# A nanobody on a bacterial DUF72 domain-containing protein: reading the interface one change at a time

The target is a DUF72 domain-containing protein from Bacteria.

Target sequence: MIYVGTSGFSYQDWKGHFYPEDIKNSEMLEYYSRHFNIVEVNYTYYALPSVRTISSLVRKSDGRVRFSLKAHRDITHSGSIPEGIFNDYIKGIEPITERGLLDAILVQFPWSFKYKSESLDVLRTIKEGFGELPVAVEFRNSSWDSDETANLLRELDLAYCIVDEPDIKGLMPLRLWVTSDFAYFRFHGRNKEKWYNHREAWERYDYLYTREELEEMAYLIRKTHEKVPKVLVFMNNHPLGKAVENARNMVELLSEEIAR

Starting nanobody, numbered sequentially along the chain shown: QVQLVESGGGSVQAGGSLRLSCAASGVASSDYDMGWFRQAPGKQREFVAAIMSTGGKKYYADSVKGRFTITRDNAKNTMYLQMDSLKPEDTAVYYCNAIVEVQPGEWRFYWGQGTQVTVSS

Computed backbone of the complex, before any changes:
Amino acid sequence: MIYVGTSGFSYQDWKGHFYPEDIKNSEMLEYYSRHFNIVEVNYTYYALPSVRTISSLVRKSDGRVRFSLKAHRDITHSGSIPEGIFNDYIKGIEPITERGLLDAILVQFPWSFKYKSESLDVLRTIKEGFGELPVAVEFRNSSWDSDETANLLRELDLAYCIVDEPDIKGLMPLRLWVTSDFAYFRFHGRNKEKWYNHREAWERYDYLYTREELEEMAYLIRKTHEKVPKVLVFMNNHPLGKAVENARNMVELLSEEIAR
Amino acid sequence: QVQLVESGGGSVQAGGSLRLSCAASGVASSDYDMGWFRQAPGKQREFVAAIMSTGGKKYYADSVKGRFTITRDNAKNTMYLQMDSLKPEDTAVYYCNAIVEVQPGEWRFYWGQGTQVTVSS
């Protein structure tokens, strides 16, 4: 089963591209759920999930959408993981987990998170904290680019998040590693010029993949699918609905393997 | 050490044909995928075709479907790209690629040095 969707769904600049021009924010997930059966939810990075907010996601999607949920920034970006945060997070997402709609927790680290003994301890703490929940890990720093990383993730049963992003020194390169019983892909776009040199953070993701670029990535997605029964694919190039356009292109390219 | 050596590049007029070869050496297993990529001046590298080791399944970019044929001779560890009905847009450096599983669920990418294909109108 290959699941293709977007990173986020609640974007104002998708009006007139994917959403009807007059769509209300409260209607976006229900509309999205008619076109895609998976989404990566990112607001959980800024605010811990609660039963109330997570129940709303399940209700608005009418149970048609599976979820990947981004870990809270205090887990990945704070330098000190608060006591009890994993239990609070897990409790908050119960409406999704109890319905079997959770495909992954995405643990995305900043570029400042480098390969060293303290960082390995953070990975072990995260695995212990989320327990049996499926976890994918995304690194930005190229210090993680080694066989030792792949071996550690495999030992901890943490899925390596395979990223497509600009080829820039110090940034994690494209690596095809399957370290768990599922594969996880994120497409950030290849906007080399704006990756660091931008006025607004969204500018780094302002990129429309060509058909040929997606054909290359579809080949790699199929390669991982030979090893694992589940592959999750998220387009994060969200400006002006480009993620939706490219997610649709990828669904067409993978039409014989795609989950419906 | 894994090495990929491309050959068969050259100049041809539009409508013509070329056959590229990629010889692989230094691979401990015959279980690896091979493919072709191309890069025109000032453009990003783009996928052309691939042949998987498992089942021999072939994939083609839409821009070359029906014109290019990828084949593989496992006895020689050599992959071929037959390029027919060539167009000026096919002008690029063509790179051979191999994806080798070095441990279970861990692949490494290997690249050749490239061979020039020039299609004149």

The structures described here, and every gain, loss or neutral effect, are computational estimates and not laboratory measurements.

## Trial 1: M52F

The first change, M52F, replaces a methionine in CDR2 of the nanobody with phenylalanine, and it is predicted to bind about as well as the starting design. Met52 lies against a helix of the target, touching Tyr219, Arg222, Lys223 and Glu226. Phe52 covers the same four residues. Elsewhere, the binder's Phe37 gains contact with Tyr219, while its Lys57 loses a salt bridge with the target's Glu256. A likely reason for the neutral result is that both side chains are large and nonpolar, so one fills the space much as the other does. Met52 stays.

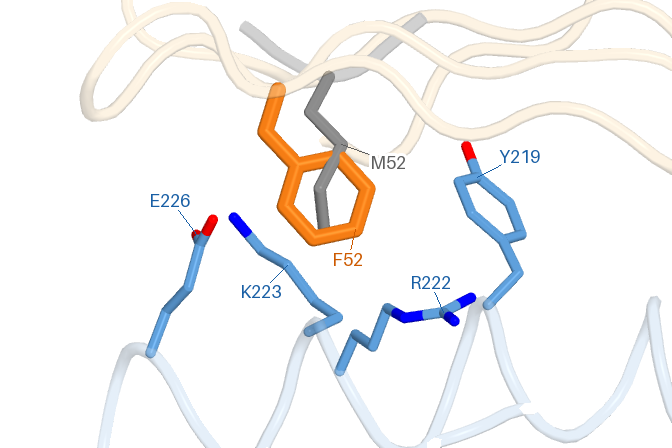
Close-up of M52F, with the old side chain in gray, the new one in orange and target residues Tyr219, Arg222, Lys223 and Glu226 in blue. Throughout, dashed lines are the polar contacts of just the one model drawn; the description keeps to bonds found in a majority of the models.

## Trial 2: W107F

In CDR3, W107F outperforms the starting design in silico by a large margin. Trp107 sits against Leu176 and Val178 in a target loop and against the helix residues Lys223 and Lys227, and its backbone hydrogen-bonds to the backbone of Leu176. Phe107 keeps every one of these contacts with a smaller aromatic ring. The differences appear around it: Phe37 now touches Tyr219, Tyr59 hydrogen-bonds to Glu257, and Asn97 hydrogen-bonds to Tyr219. Perhaps the smaller ring lets neighboring parts of the nanobody settle more closely on the target. W107F is carried forward, and this becomes the best design so far.

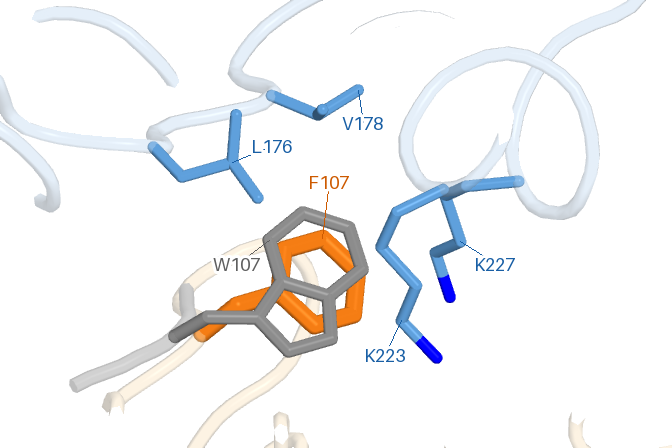
Close-up of W107F, with target residues Leu176, Val178, Lys223 and Lys227.

## Trial 3: M52F

M52F is tried again, now alongside Phe107, and again there is no meaningful predicted difference from the best design so far. In this setting Met52 touches Tyr219, Arg222 and Glu226, and Phe52 adds Lys223 to that group. At the same time, the binder's Phe109 loses contact with the target's Leu174. The repeat supports the earlier inference: this spot accepts a bulky nonpolar side chain, and an aromatic ring offers no evident advantage over methionine. The design keeps Met52.

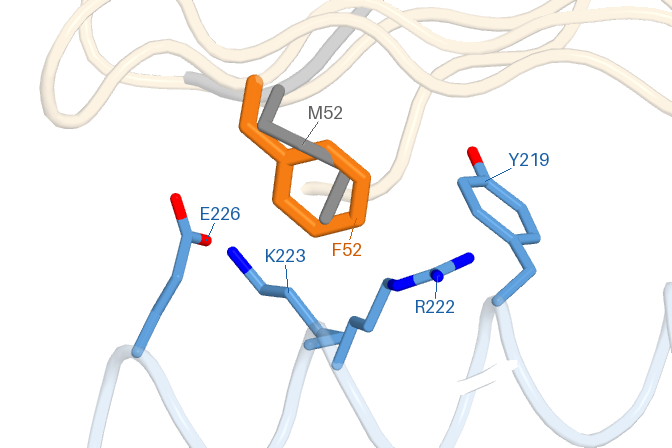
Close-up of M52F in the design carrying Phe107, with target residues Tyr219, Arg222, Lys223 and Glu226.

## Trial 4: G105Y

G105Y, in CDR3, is a far poorer predicted binder than the best design so far. Gly105 has no side chain to offer; its contribution is a backbone-to-backbone hydrogen bond with Val178 in the target loop. Tyr105 retains that bond and adds side-chain contact with Val178, and the binder's Asp31 gains a salt bridge with Lys227. Yet the neighboring Phe107 loses its backbone hydrogen bond with Leu176, Glu106 leaves Ala150, and Phe109 leaves Leu174. The probable problem is size: a large ring where there was none may push this stretch of CDR3 out of place. Gly105 is retained.

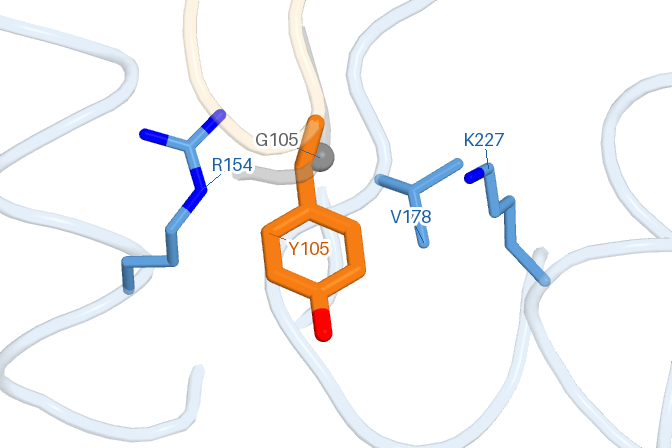
Close-up of G105Y, with target residues Arg154, Val178 and Lys227.

## Trial 5: I99L

Exchanging isoleucine for leucine in CDR3, I99L brings a plain predicted loss against the best design so far. Ile99 rests on Tyr219 and Lys223. Leu99 holds both contacts and reaches Leu176 as well, so the site itself looks no emptier. Around it, Asp33 gains a hydrogen bond to Tyr219, but Asn97 loses its own bond to that tyrosine, Phe37 moves off it, and Glu106 loses Ala150. Since the two side chains are equally greasy and alike in size, the difference may lie in their shape, which seems to matter in this crowded spot. Ile99 remains.

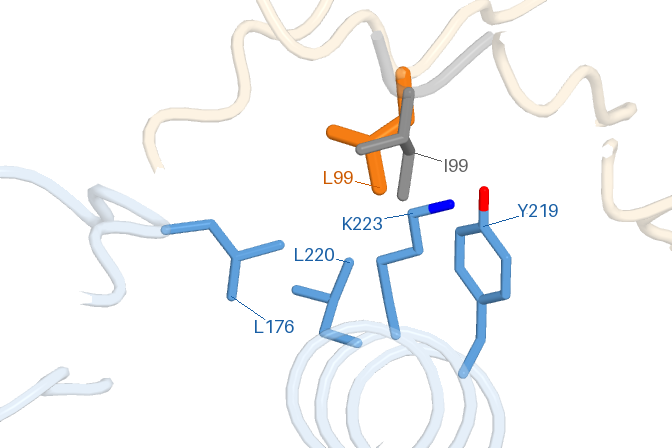
Close-up of I99L, with target residues Leu176, Tyr219, Leu220 and Lys223.

## Trial 6: P104R

With P104R, also in CDR3, the computed ranking is essentially unchanged from the best design so far. Pro104 uses its backbone to hydrogen-bond to the target's Arg154. Arg104 preserves that bond and lays its longer side chain against the same arginine. Asp31 also gains a salt bridge with Lys227, while Phe109 gives up Leu174. The extra contact brings no predicted benefit, plausibly because it places two positively charged side chains next to each other. Pro104 is kept.

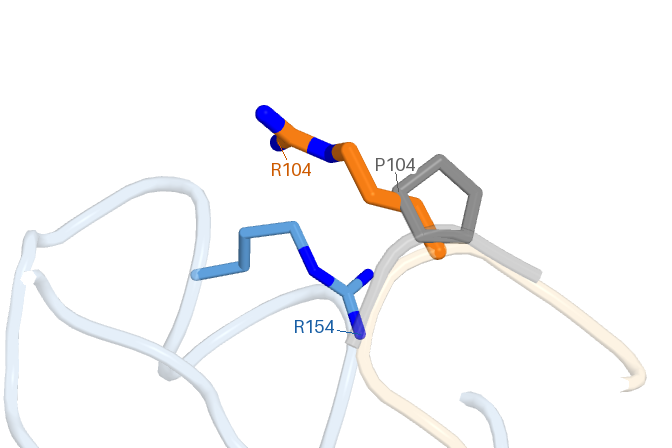
Close-up of P104R, with target residue Arg154.

## Trial 7: S53T

S53T, a small change in CDR2, neither helps nor hurts in the predictions. Ser53 is at the edge of the interface, with only slight contact with the target's Glu226. In the threonine version, the backbone at position 53 hydrogen-bonds to Glu226. That bond does not depend on the threonine side chain itself, and the extra methyl group appears to add little. The best design so far keeps Ser53.

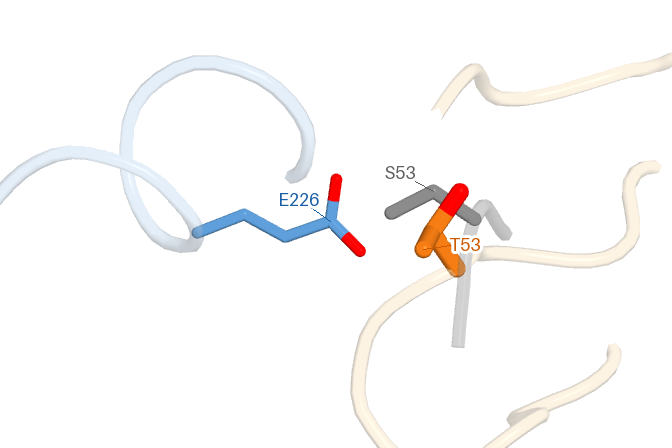
Close-up of S53T, with target residue Glu226.

## Trial 8: E106L

E106L is a better predicted binder than the best design so far. In CDR3, Glu106 touches Ala150 and Trp177 but also lies near Asp147, a target residue with the same negative charge. Leu106 packs against Asp147 without carrying a charge of its own, although the contacts with Ala150 and Trp177 are no longer seen. Nearby, Gln103 gains a hydrogen bond to Asn151, and Phe109 loses Leu174. The simplest inference is relief of repulsion between two acids. Leu106 joins Phe107 in the new best design so far.

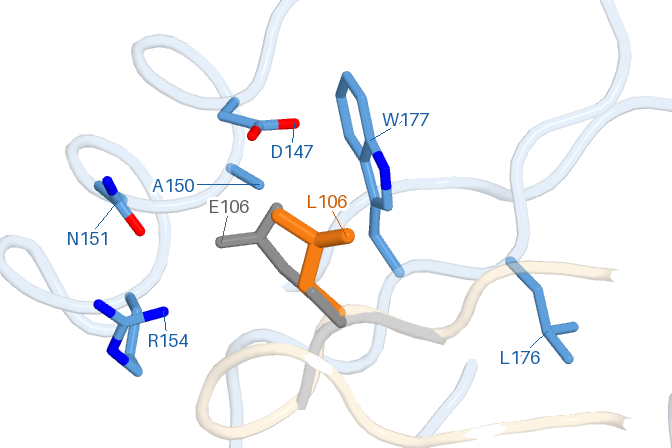
Close-up of E106L, with target residues Asp147, Ala150, Asn151, Arg154, Leu176 and Trp177.

## Trial 9: Y59F

Removing a hydroxyl group from CDR2, Y59F leaves predicted binding about where it was. Tyr59 lies against Arg222 and hydrogen-bonds to Glu257, both in target helices. Phe59 still covers Arg222 but cannot make the bond to Glu257. As the loss of that bond carries no visible penalty, the aromatic contact with Arg222 may be the more useful part of this residue. The change is not carried forward, and Tyr59 stays.

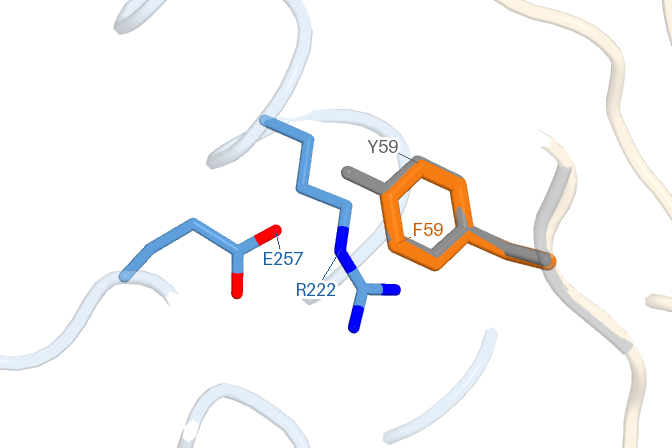
Close-up of Y59F, with target residues Arg222 and Glu257.

## Trial 10: F109Q

F109Q, near the end of CDR3, is predicted to bind better than the best design so far. Phe109 packs on Leu176 and Leu220, whereas Gln109 has only marginal contact with Tyr219 and Leu220. Judged at this position alone, the change looks like a loss of greasy contact. Other binder residues gain: Ile99 reaches Leu176, Asn97 packs on Tyr219, and the backbone of Ser53 hydrogen-bonds to Glu226. These shifts accompany the improvement, but the contacts do not clearly explain it. Gln109 is carried forward with Phe107 and Leu106.

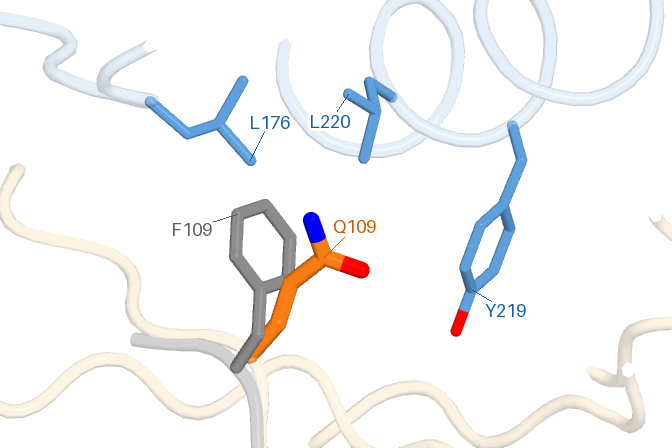
Close-up of F109Q, with target residues Leu176, Tyr219 and Leu220.

## Trial 11: T54K

In CDR2, T54K performs on a par with the best design so far in silico. Thr54 meets Glu226 in three ways: a backbone hydrogen bond, a side-chain hydrogen bond and direct packing. Lys54 keeps the backbone bond and the packing but loses the side-chain bond. A positive charge beside a glutamate would normally be welcome, yet no salt bridge forms in the model. Perhaps the favorable charge and the lost hydrogen bond roughly offset each other. Thr54 is retained.

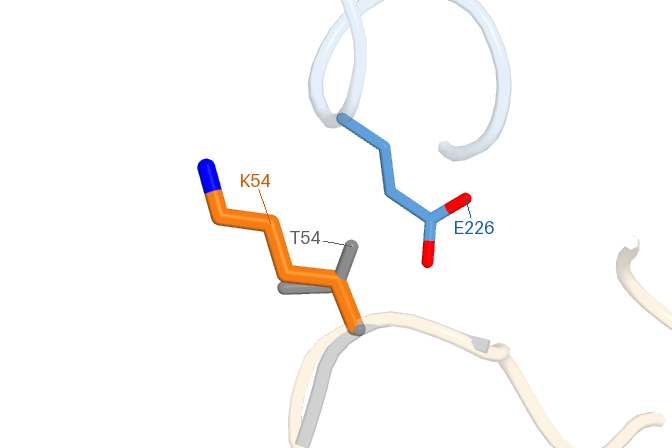
Close-up of T54K, with target residue Glu226.

## Trial 12: L106Y

Returning to position 106, L106Y is predicted to bind worse than the best design so far. Leu106 now packs on both Asp147 and Trp177. Tyr106 trades those contacts for Ala150 and Asn151, where its side chain hydrogen-bonds to the backbone of both residues and to the side chain of Asn151. The backbone bond from Ser53 to Glu226 also disappears. More hydrogen bonds therefore do not mean a better prediction here; a compact nonpolar side chain seems to suit the site more than a larger, polar-tipped ring. Leu106 stays.

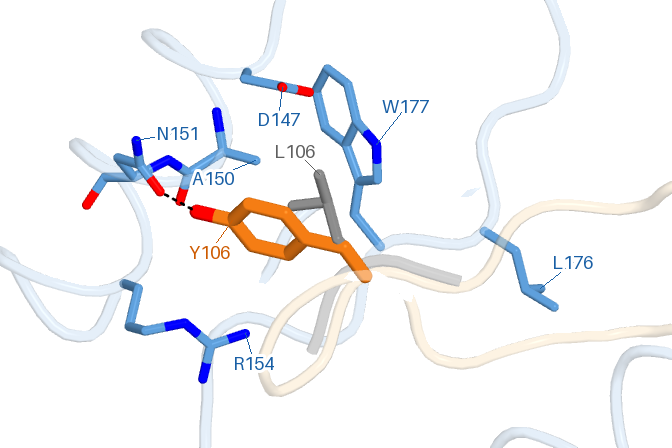
Close-up of L106Y, with target residues Asp147, Ala150, Asn151, Arg154, Leu176 and Trp177.

## Trial 13: E101Y

E101Y underperforms the best design so far in silico, and by a wide margin. Glu101, in CDR3, forms a salt bridge with the target's Lys227. Tyr101 still packs on that lysine but has no negative charge to pair with it. Asp31 of the binder picks up a salt bridge with Lys227, which evidently does not compensate. Ser53 loses its backbone bond to Glu226, and Leu106 loses Trp177. The likeliest reason is the loss of a well-placed acid opposite a basic residue. Glu101 remains.

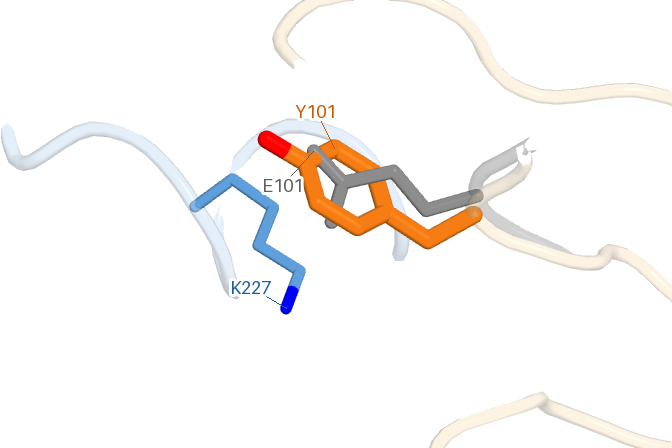
Close-up of E101Y, with target residue Lys227.

## Trial 14: S53A

At position 53, S53A makes no appreciable difference to predicted binding. In the best design so far, the backbone of Ser53 hydrogen-bonds to Glu226; with Ala53 that bond is absent and only a slight contact remains. Threonine was also neutral here, so neither the hydroxyl nor a little extra bulk seems to count for much at this edge of the interface. Ser53 is kept.

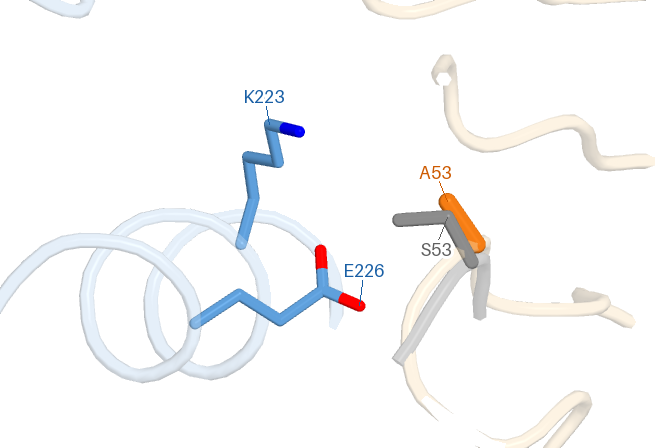
Close-up of S53A, with target residues Lys223 and Glu226.

## Trial 15: N97R

N97R, in CDR3, is a poorer predicted binder than the best design so far. Asn97 both hydrogen-bonds to Tyr219 and packs against it. Arg97 makes only marginal contact with Tyr219 and Leu220. Asp33 and Tyr59 move onto Tyr219, but Phe37 leaves it, and the backbone bonds from Ser53 and Thr54 to Glu226 are lost. A long, charged side chain probably fits poorly where a short polar one sits neatly. The change is left out.

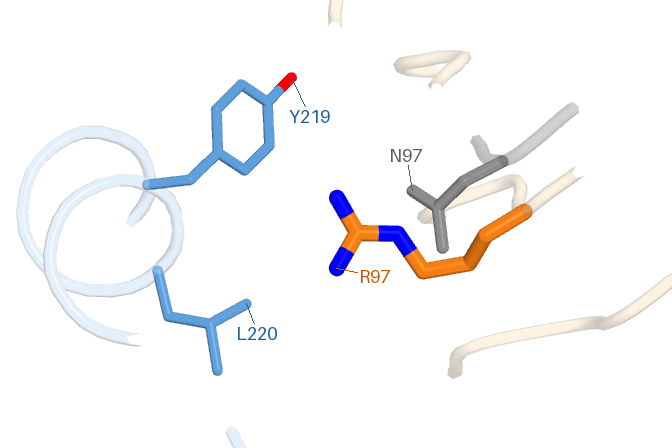
Close-up of N97R, with target residues Tyr219 and Leu220.

## The final design

The overall best is the design from trial 10, which carries W107F, E106L and F109Q. It is predicted to bind far better than the starting nanobody, and its modelled interface is confident.

Final nanobody sequence: QVQLVESGGGSVQAGGSLRLSCAASGVASSDYDMGWFRQAPGKQREFVAAIMSTGGKKYYADSVKGRFTITRDNAKNTMYLQMDSLKPEDTAVYYCNAIVEVQPGLFRQYWGQGTQVTVSS

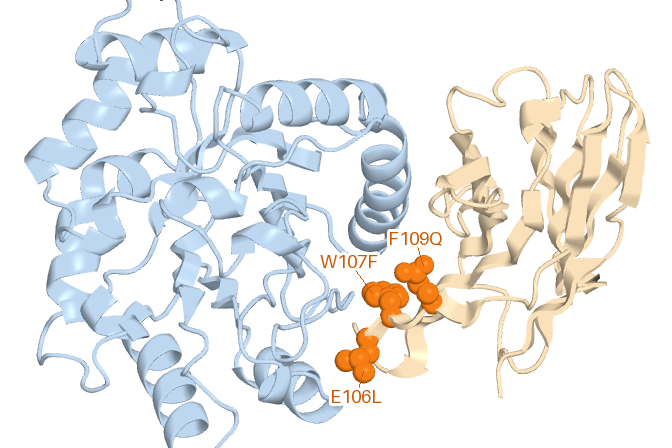
The whole final complex, with the target in pale blue, the binder in pale orange and the side chains that differ from the start shown as orange spheres.

## What this target wants from a binder

The predictions favor a CDR3 that lies closely along the target's Leu176 to Val178 loop while also reaching the helices on either side. Position 107 wants an aromatic side chain, with phenylalanine preferred to tryptophan. Position 105 favors glycine over tyrosine, so bulk is best avoided there. Position 106, near Asp147 and Trp177, favors leucine over both glutamate and tyrosine: avoid a negative charge, and do not expect added hydrogen bonds to make up for lost nonpolar contact.

Tyr219 is a central point of contact. Isoleucine at 99 and asparagine at 97 both serve it well, and the leucine and arginine tried in their places are predicted to be worse. Glutamate at 101 should be kept to face Lys227, since tyrosine is much poorer there. Glutamine at 109 is favored over phenylalanine, but the reason is unclear, so this is weak ground for a general rule.

CDR2 is more forgiving. Position 52 accepts methionine or phenylalanine, 53 accepts serine, threonine or alanine, 54 accepts threonine or lysine, and 59 accepts tyrosine or phenylalanine. In CDR3, position 104 likewise tolerates proline or arginine.

The final model also shows charge pairs that no trial tests: the binder's Asp33 with Lys223, Arg45 with Glu216, Asp62 with Arg211, and Arg108 with Asp147. Matching charge to charge makes these sensible to preserve, though their importance remains an inference. The broader lesson is to judge a change by what it does to its neighbors as well as by the contacts it makes itself.